# Side-chain changes in a minibinder against a Campylobacter TerB family protein

The starting design was a 73-residue minibinder, modelled with its first helix lying against a largely helical face of the target and a loop adding contacts alongside. The target was a TerB family tellurite resistance protein from Campylobacter sp., and its sequence here may represent a single domain.

Target sequence: MAYGLEIGKNEVQILIYTMFADGHVWQGQLDRINELLKLDTTTCSNTQSIYDECKEKLGKINEISMLKLAGLVTEAIDETYFNEQGKRNLLWLMINIAYGNGELHINEKELIEFVADKLEINSSYIKEFKNIAQTLLALINKQKWAEALPYNEAQEIIKDINKDREFLVNNTKDLILVG

Starting design: SRREAIAAIKARLAFERFELLKRQTGDEERAREKFREFLRQGPFSDLSEEEAEEMAREAARPGGLEALARRFQ

Predicted complex (target, then binder):
């Protein structure tokens, strides 16, 4: 658990909508959300139900417009009270989910920028959060690769990865967690 | 600092990949070519083709890890 963020249903909805910004439905989407929420949050249950609700509201996913996505995201934001910590939590998680496949699509970038503007978060956080998220994901993927190795080799590599993850988290807490 | 921490981790990840590629190919020039392609993925995806080429050349020289760290700063 990297940062121990607290989030609710509406934040999870926004993350799901972010994943659909590129117009694709793919098999691993829910697993991706669950992996990211497990790493960064203290609570994440019932994501299948939330995912199904989001798909219903979106309708035909291959015909989703950015206008419709922004509208649904706005609805979820308006149903949520955000203090400064909650704003950073949401922006951080949106950037993480957008980089889950290793690339940032233009539609995902536009949605992240829309949310940052709506929540009055300085756009410099987008660059910083992106840099942290991509680095953390690379360490997670290295760990998954190492877990497939023989046990003795894997344990040494995983220990080094865990040191790097802890170092990264400890040196980035001030940006992601409001002090 | 935050930037220094991120740069150090990125540089280590990149340099480890380059060292692996050198062992796998047995040919430093082929390893550099594959490394340049790697430098367009994940935490390196914002690098231009020219930046990736320059970084791949710098990684091949003595002090390559430190050079990569300065690039990611």
């Amino acid at each position: 658990m990297a940062y121990g963020l607290e989030i609710g249903k509406n934040e999870v909805q926004i993350l799901i909508y972010t994943m659909f910004a590129d117009g694709h439905v793919w098999q691993g989407q829910l697993d991706r959300i669950n992996e990211l929420l497990k790493l960064d949050t203290t609570t994440c249950s019932n994501t299948q139900s939330i995912y199904d609700e989001c798909k219903e509201k979106l309708g035909k996913i291959n015909e989703i417009s950015m206008l419709k996505l922004a509208g649904l995201v706005t609805e979820a934001i308006d149903e949520t009270y955000f203090n400064e910590q909650g704003k950073r939590n949401l922006l951080w998680l949106m950037i993480n989910i957008a980089y889950g496949n290793g690339e940032l699509h233009i539609n995902e970038k536009e949605l992240i920028e829309f949310v940052a503007d709506k929540l009055e978060i300085n756009s410099s956080y987008i660059k910083e959060f992106k840099n942290i998220a991509q680095t953390l994901l690379a360490l997670i993927n290295k760990q998954k690769w190492a877990e497939a190795l023989p046990y003795n080799e894997a344990q040494e590599i995983i220990k080094d990865i865990n040191k790097d993850r802890e170092f990264l988290v400890n040196n980035t807490k001030d940006l992601i967690l409001v002090g | 600092s935050r930037r220094e921490a991120i740069a150090a981790i990125k540089a280590r990840l990149a340099f480890e990949r380059f060292e692996l590629l050198k062992r796998q190919t047995g040919d430093e020039e082929r390893a550099r070519e594959k490394f340049r392609e790697f430098l367009r993925q994940g935490p390196f995806s914002d690098l231009s083709e020219e930046e990736a080429e320059e970084m791949a050349r710098e990684a091949a020289r003595p002090g390559g890890l430190e050079a990569l760290a300065r690039r990611f700063q």

Along the binder's first helix, Ala5, Ile6, Ile9 and Leu13 rested against the target, while Arg2, Arg12 and Glu16 formed salt bridges and Lys10 made a hydrogen bond. The binder's loop contributed Pro43 and Asp46. All structures and binding effects described here came from computation rather than experiment. Each trial made one change to the working design, meaning the best design up to that point.

## Trial 1: p.Asp46Leu

The binder's loop residue Asp46, which formed a salt bridge with target Lys130, became leucine. Predicted affinity decreased, and the change was dropped. Leu46 only grazed target Gln134, so the likely cost was a charge pair lost with little packing in return.

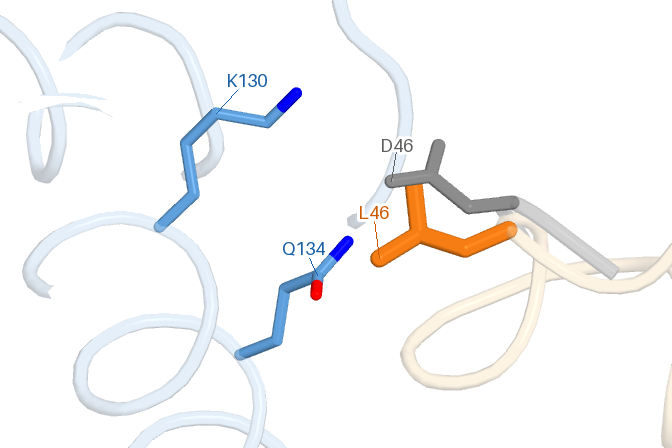
The p.Asp46Leu change, with the old side chain in gray, the new one in orange, and target Lys130 and Gln134 in blue. Dashes in these pictures mark polar contacts in a single prediction; the discussion ignores those that don't recur across predictions.

## Trial 2: p.Ser45Leu

Leucine replaced Ser45, a binder loop residue in faint contact with target Gly102 and Gln134. Predicted binding was reduced, so serine stayed. Leu45 merely brushed Gln134. These marginal contacts did not explain the result, though a small polar residue may suit the loop better.

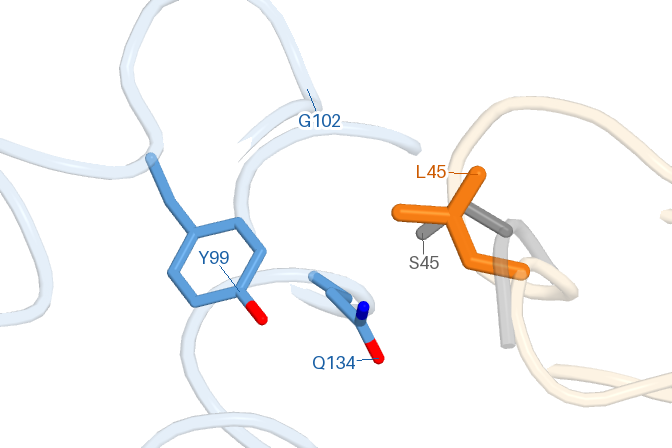
The p.Ser45Leu change beside target Tyr99, Gly102 and Gln134.

## Trial 3: p.Ala5Gly

Binder Ala5, which sat against target Phe167 and Asn171, was changed to glycine. Predicted binding was essentially unchanged, and alanine was retained. Gly5 kept only a light touch on Phe167. Elsewhere, binder Ile6 shifted from target Asn131 to Thr135, binder Ile9 lost target Leu168, and binder Leu13 gained target Lys142. The gains and losses may have balanced.

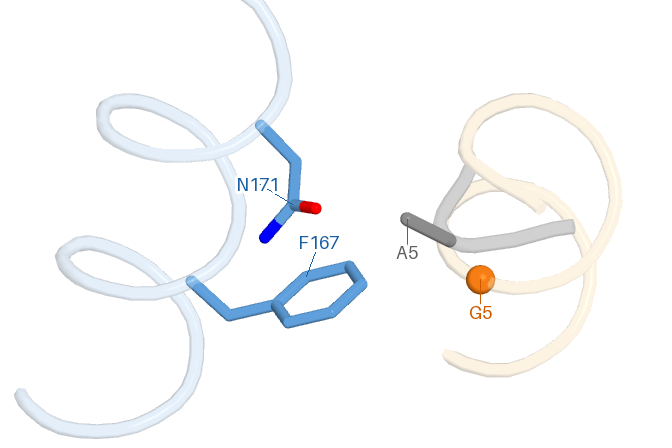
Target Phe167 and Asn171 around p.Ala5Gly.

## Trial 4: p.Asp46Glu

Glutamate took the place of binder Asp46, the salt-bridge partner of target Lys130. Predicted affinity held about level, and the working design kept aspartate. Glu46 made the same bridge. Together with the leucine result, this suggested that negative charge mattered more here than side-chain length.

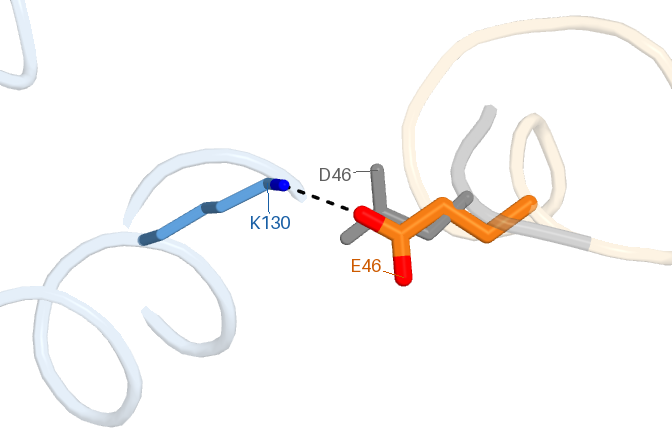
The p.Asp46Glu change next to target Lys130.

## Trial 5: p.Lys10Leu

Lys10, in the binder's first helix, hydrogen-bonded to target Asn131 and was changed to leucine. Predicted affinity decreased sharply, and the change was discarded. Leu10 lay against target Thr135, but its side chain could not donate a hydrogen bond. Nonpolar contact was apparently a poor substitute on this polar patch.

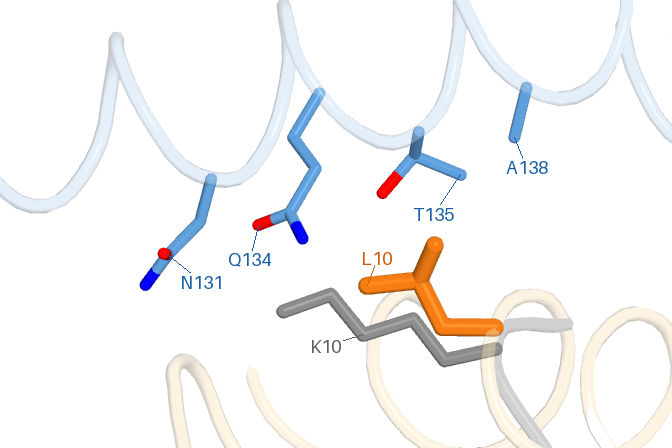
The p.Lys10Leu change among target Asn131, Gln134, Thr135 and Ala138.

## Trial 6: p.Arg12Phe

Phenylalanine replaced binder Arg12, which had paired with target Asp164. The change was predicted to destabilize the complex and was not kept. Phe12 only skimmed target Lys142 and Asp164. The ring probably found too little nonpolar surface to repay the missing salt bridge.

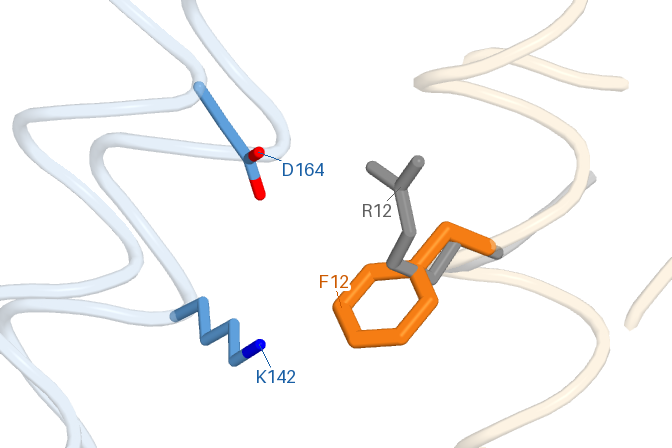
Target Lys142 and Asp164 near p.Arg12Phe.

## Trial 7: p.Lys10Gly

Binder Lys10, the hydrogen-bond donor to target Asn131, became glycine. Predicted binding was greatly reduced, and lysine remained. This variant could not be placed reliably on the target, so no new contacts could be read. Losing the polar side chain was a plausible cause, perhaps compounded by glycine's tendency to loosen helices.

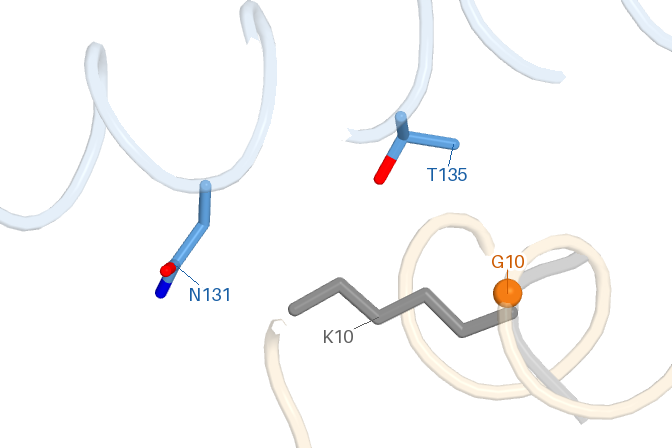
The p.Lys10Gly change with target Asn131 and Thr135.

## Trial 8: p.Arg2Asp

Aspartate was substituted for binder Arg2, which bridged to target Glu128 and leaned on target Thr172 and Leu175. Predicted affinity decreased, leaving the working design as it was. Asp2 still met Thr172, but it lost Leu175 and put a negative charge near Glu128. Repulsion between the acids and the shorter reach probably both contributed.

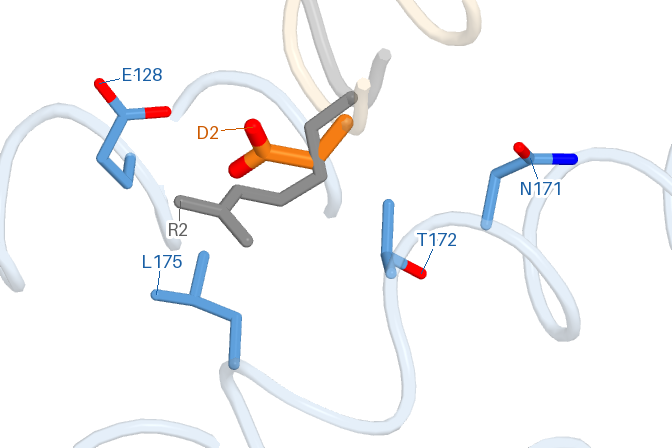
The p.Arg2Asp change facing target Glu128, Asn171, Thr172 and Leu175.

## Trial 9: p.Arg2His

The same binder arginine, in contact with target Glu128, Thr172 and Leu175, was changed to histidine. There was little difference in predicted binding, and arginine stayed. His2 hydrogen-bonded to Glu128 and preserved the packing on Thr172 and Leu175, while binder Arg3 picked up a salt bridge to Glu128. Between them, these residues appeared to cover the old role.

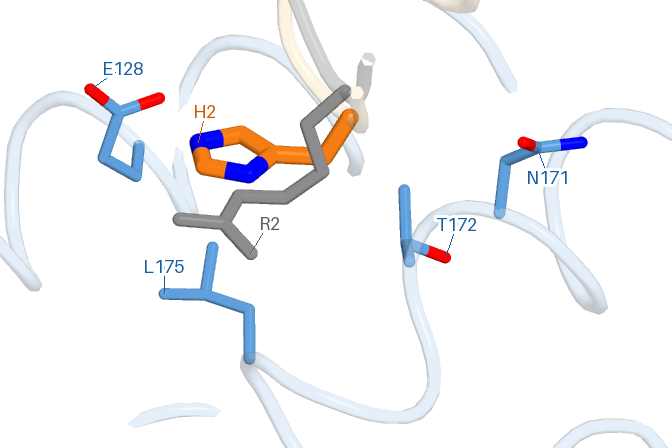
Target Glu128, Asn171, Thr172 and Leu175 around p.Arg2His.

## Trial 10: p.Ile9Val

Binder Ile9 nestled among target Thr135, Leu139, Asp164, Phe167 and Leu168. It was changed to valine, which is one carbon smaller. Predicted affinity increased greatly, and this variant became the working design.

Val9 fitted against Thr135, Leu139 and Phe167. Binder Ile6 moved from target Asn131 to Ile132 and Thr172, and binder Leu20 reached target Trp145. New contacts on both sides of the change suggested that the smaller side chain let the helix settle better while staying hydrophobic.

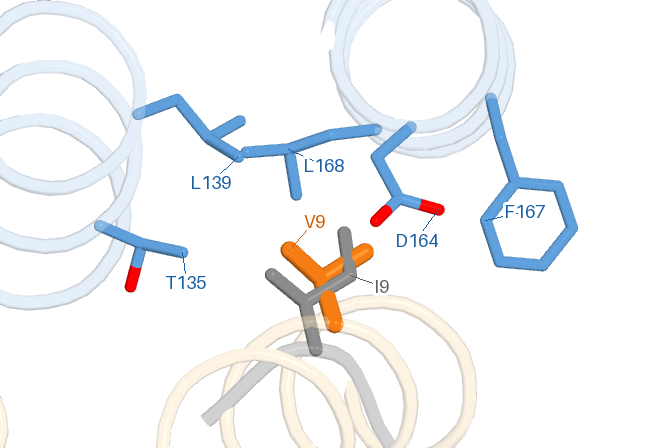
The p.Ile9Val change among target Thr135, Leu139, Asp164, Phe167 and Leu168.

## Trial 11: p.Leu13Gln

In the working design, now carrying Val9, glutamine replaced Leu13, which rested on target Ala138 and Leu139. The change was predicted to destabilize the complex severely and was dropped. Gln13 kept Leu139 but lost Ala138, and binder Pro43 lost its contact with target Thr135. A polar amide was probably costly to bury against this nonpolar surface.

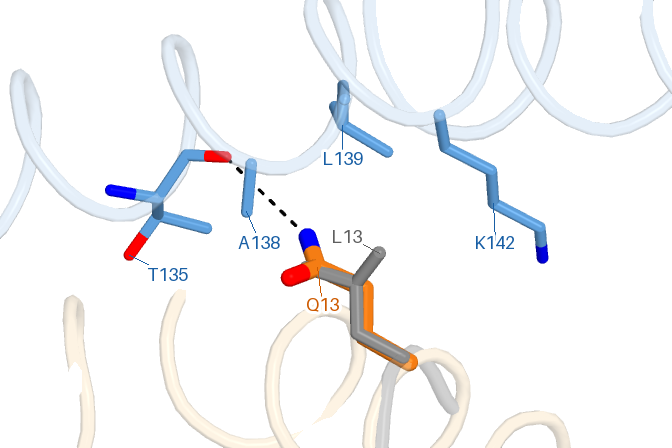
The p.Leu13Gln change beside target Thr135, Ala138, Leu139 and Lys142.

## Trial 12: p.Lys10Met

Binder Lys10, which now lay along target Thr135 as well as bonding to Asn131, became methionine. A large decrease in predicted affinity followed, so lysine was kept. Met10 contacted target Gln134 and Thr135 without the hydrogen bond.

In the binder's loop, Gly42 lost a backbone hydrogen bond to Gln134, and Pro43 came away from Gln134 and Thr135. Binder Ile6 gained target Asn131, and binder Leu65 and Ala69 gained target Phe167, evidently without compensating. Since methionine resembles lysine in shape, the charged, hydrogen-bonding tip seemed to be what mattered.

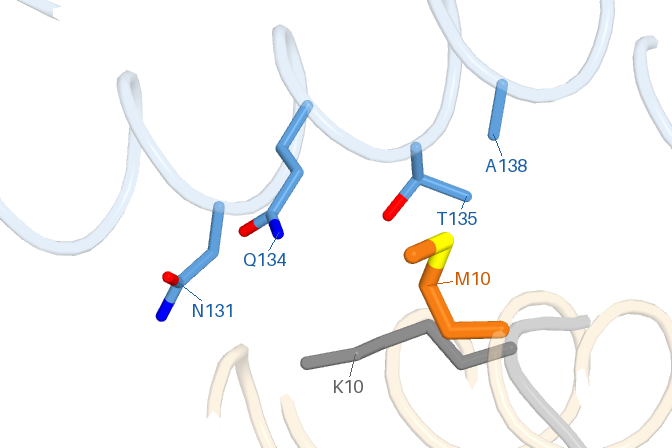
Target Asn131, Gln134, Thr135 and Ala138 around p.Lys10Met.

## Trial 13: p.Arg2Lys

Lysine replaced binder Arg2, which by then bridged to target Glu128 and Asp174 and touched Thr172 and Leu175. Predicted binding was effectively unchanged, and the change was not adopted. Lys2 retained only the Leu175 contact. The salt bridges therefore seemed to add little, which pointed to repulsion as aspartate's more likely problem.

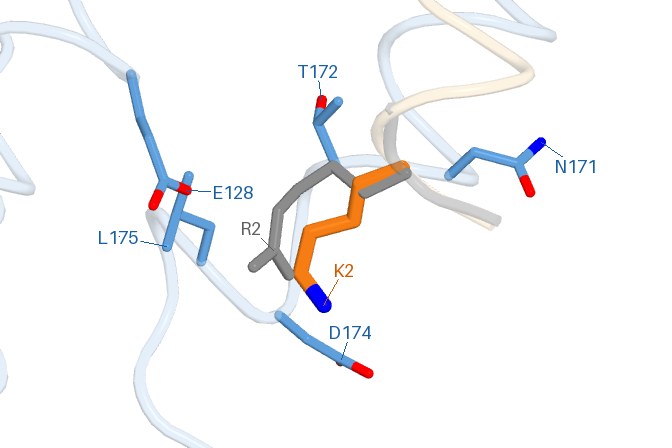
The p.Arg2Lys change with target Glu128, Asn171, Thr172, Asp174 and Leu175.

## Trial 14: p.Ala5Val

Binder Ala5, still against target Phe167 and Asn171, was changed to valine. Predicted affinity stayed about the same, and alanine remained. Val5 kept those neighbours and added target Leu168, while binder Ile6 lost target Leu168 and Thr172. The extra bulk appeared simply to redistribute the packing.

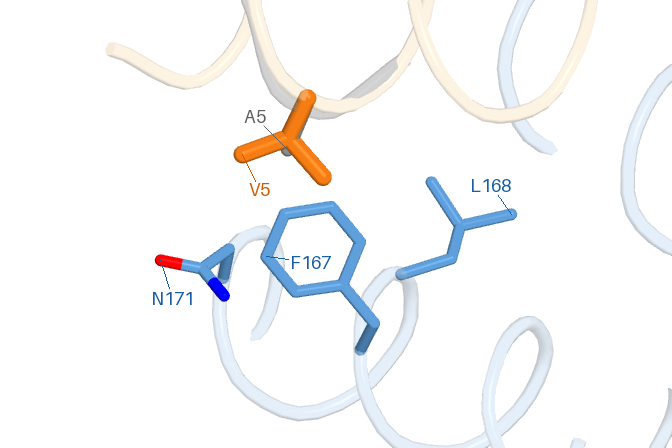
The p.Ala5Val change near target Phe167, Leu168 and Asn171.

## Trial 15: p.Ser45Leu

Leucine was tried again at binder Ser45, which lightly touched target Gln134 in the Val9 design. Predicted binding was reduced, and serine was retained. Leu45 found no lasting partner, and binder Lys10 and Pro43 both lost contact with target Thr135. The cost may have been indirect, arising from a disturbed loop.

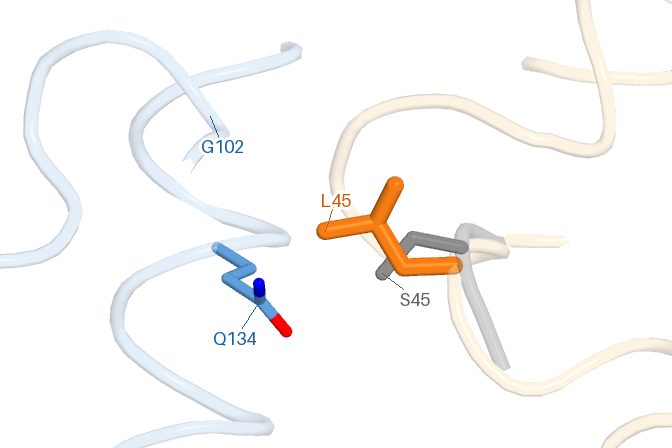
Target Gly102 and Gln134 near p.Ser45Leu.

## Trial 16: p.Leu13Val

Valine replaced binder Leu13, which lay on target Ala138 and Leu139. Predicted binding was improved, and Val13 joined Val9 in the working design.

Val13 held the old contacts and added target Lys142 and Trp145. Farther along the helix, binder Arg17 met Trp145, and binder Arg23 formed a salt bridge with target Glu153. Meanwhile, binder Ile6 traded target Ile132 and Leu168 for Asn131, and binder Gly42 lost its backbone hydrogen bond to target Gln134. A shorter side chain that remained nonpolar probably let the later turns of the helix approach the target.

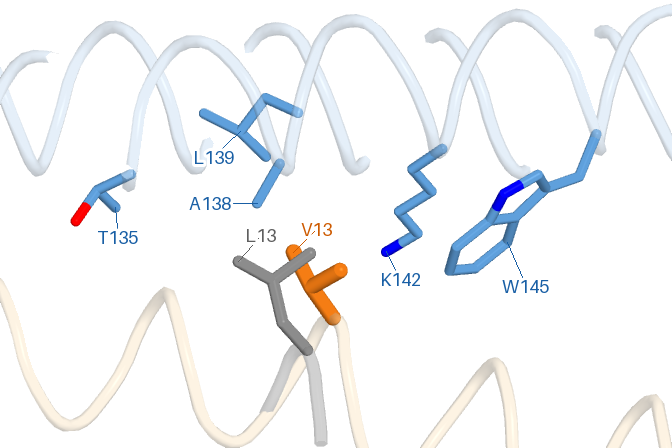
The p.Leu13Val change among target Thr135, Ala138, Leu139, Lys142 and Trp145.

## Trial 17: p.Lys10Arg

Binder Lys10, bonded to target Asn131 and resting on Thr135, became arginine. Predicted affinity was much the same, so the working design kept lysine. Arg10 both lay against Thr135 and hydrogen-bonded to it, while binder Ile6 lost Asn131. Set beside leucine, glycine and methionine, this suggested that the position needed a long, positively charged donor, although its partner could vary.

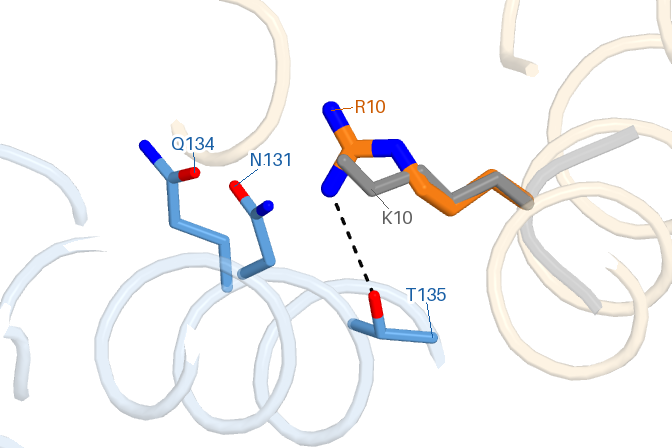
The p.Lys10Arg change facing target Asn131, Gln134 and Thr135.

## Trial 18: p.Phe38Ile

Phe38, in the binder's second helix, contacted target Trp145 and was changed to isoleucine. This was predicted to destabilize the complex strongly, and phenylalanine stayed. Ile38 had no persistent contact with the target, and binder Asp46 lost a hydrogen bond to target Gln134. The shorter, branched side chain probably could not reach the tryptophan, and it may also have altered packing between the binder's helices.

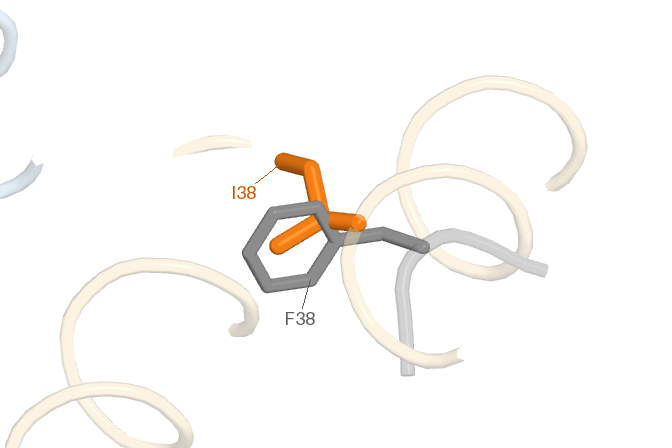
The p.Phe38Ile change, with the old binder laid onto the new pose and no target residue near enough to draw.

## The design carrying p.Ile9Val and p.Leu13Val

The best design overall combined p.Ile9Val and p.Leu13Val. Its predicted binding was greatly improved over the start, and its interface was modelled with confidence.

Final design: SRREAIAAVKARVAFERFELLKRQTGDEERAREKFREFLRQGPFSDLSEEEAEEMAREAARPGGLEALARRFQ

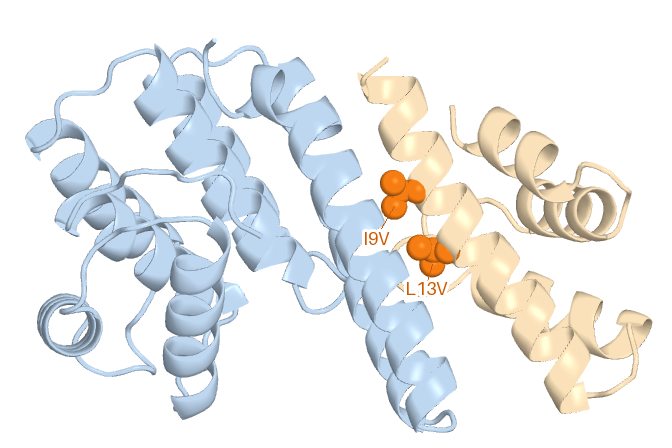
The whole final complex, with the target in pale blue, the binder in pale orange, and the changed side chains Val9 and Val13 as orange spheres.

## What the predictions favored against this target

The predictions favored compact hydrophobic side chains at the center of the binder's first helix: Val9 against target Thr135, Leu139 and Phe167, and Val13 against target Ala138, Leu139, Lys142 and Trp145. At both positions, valine outperformed the larger starting residue. They also favored keeping aromatic Phe38, which joined binder Arg17 and Leu20 around Trp145.

Beside this core, binder position 10 called for a positively charged hydrogen-bond donor, lysine or arginine, near target Asn131 and Thr135. Complementary charges were preferred at binder position 12, with arginine facing target Asp164, and position 46, with either acid facing target Lys130. Binder position 2 was more forgiving, accepting arginine, histidine or lysine, and position 5 accepted glycine, alanine or valine.

By these predictions, the binder changes to avoid were removing the polar tip at position 10, placing a polar amide at 13, and exchanging the ring at 38 for isoleucine. Smaller penalties came from an acid at position 2, leucine at loop position 45, and hydrophobic replacements for the salt bridges at 12 and 46.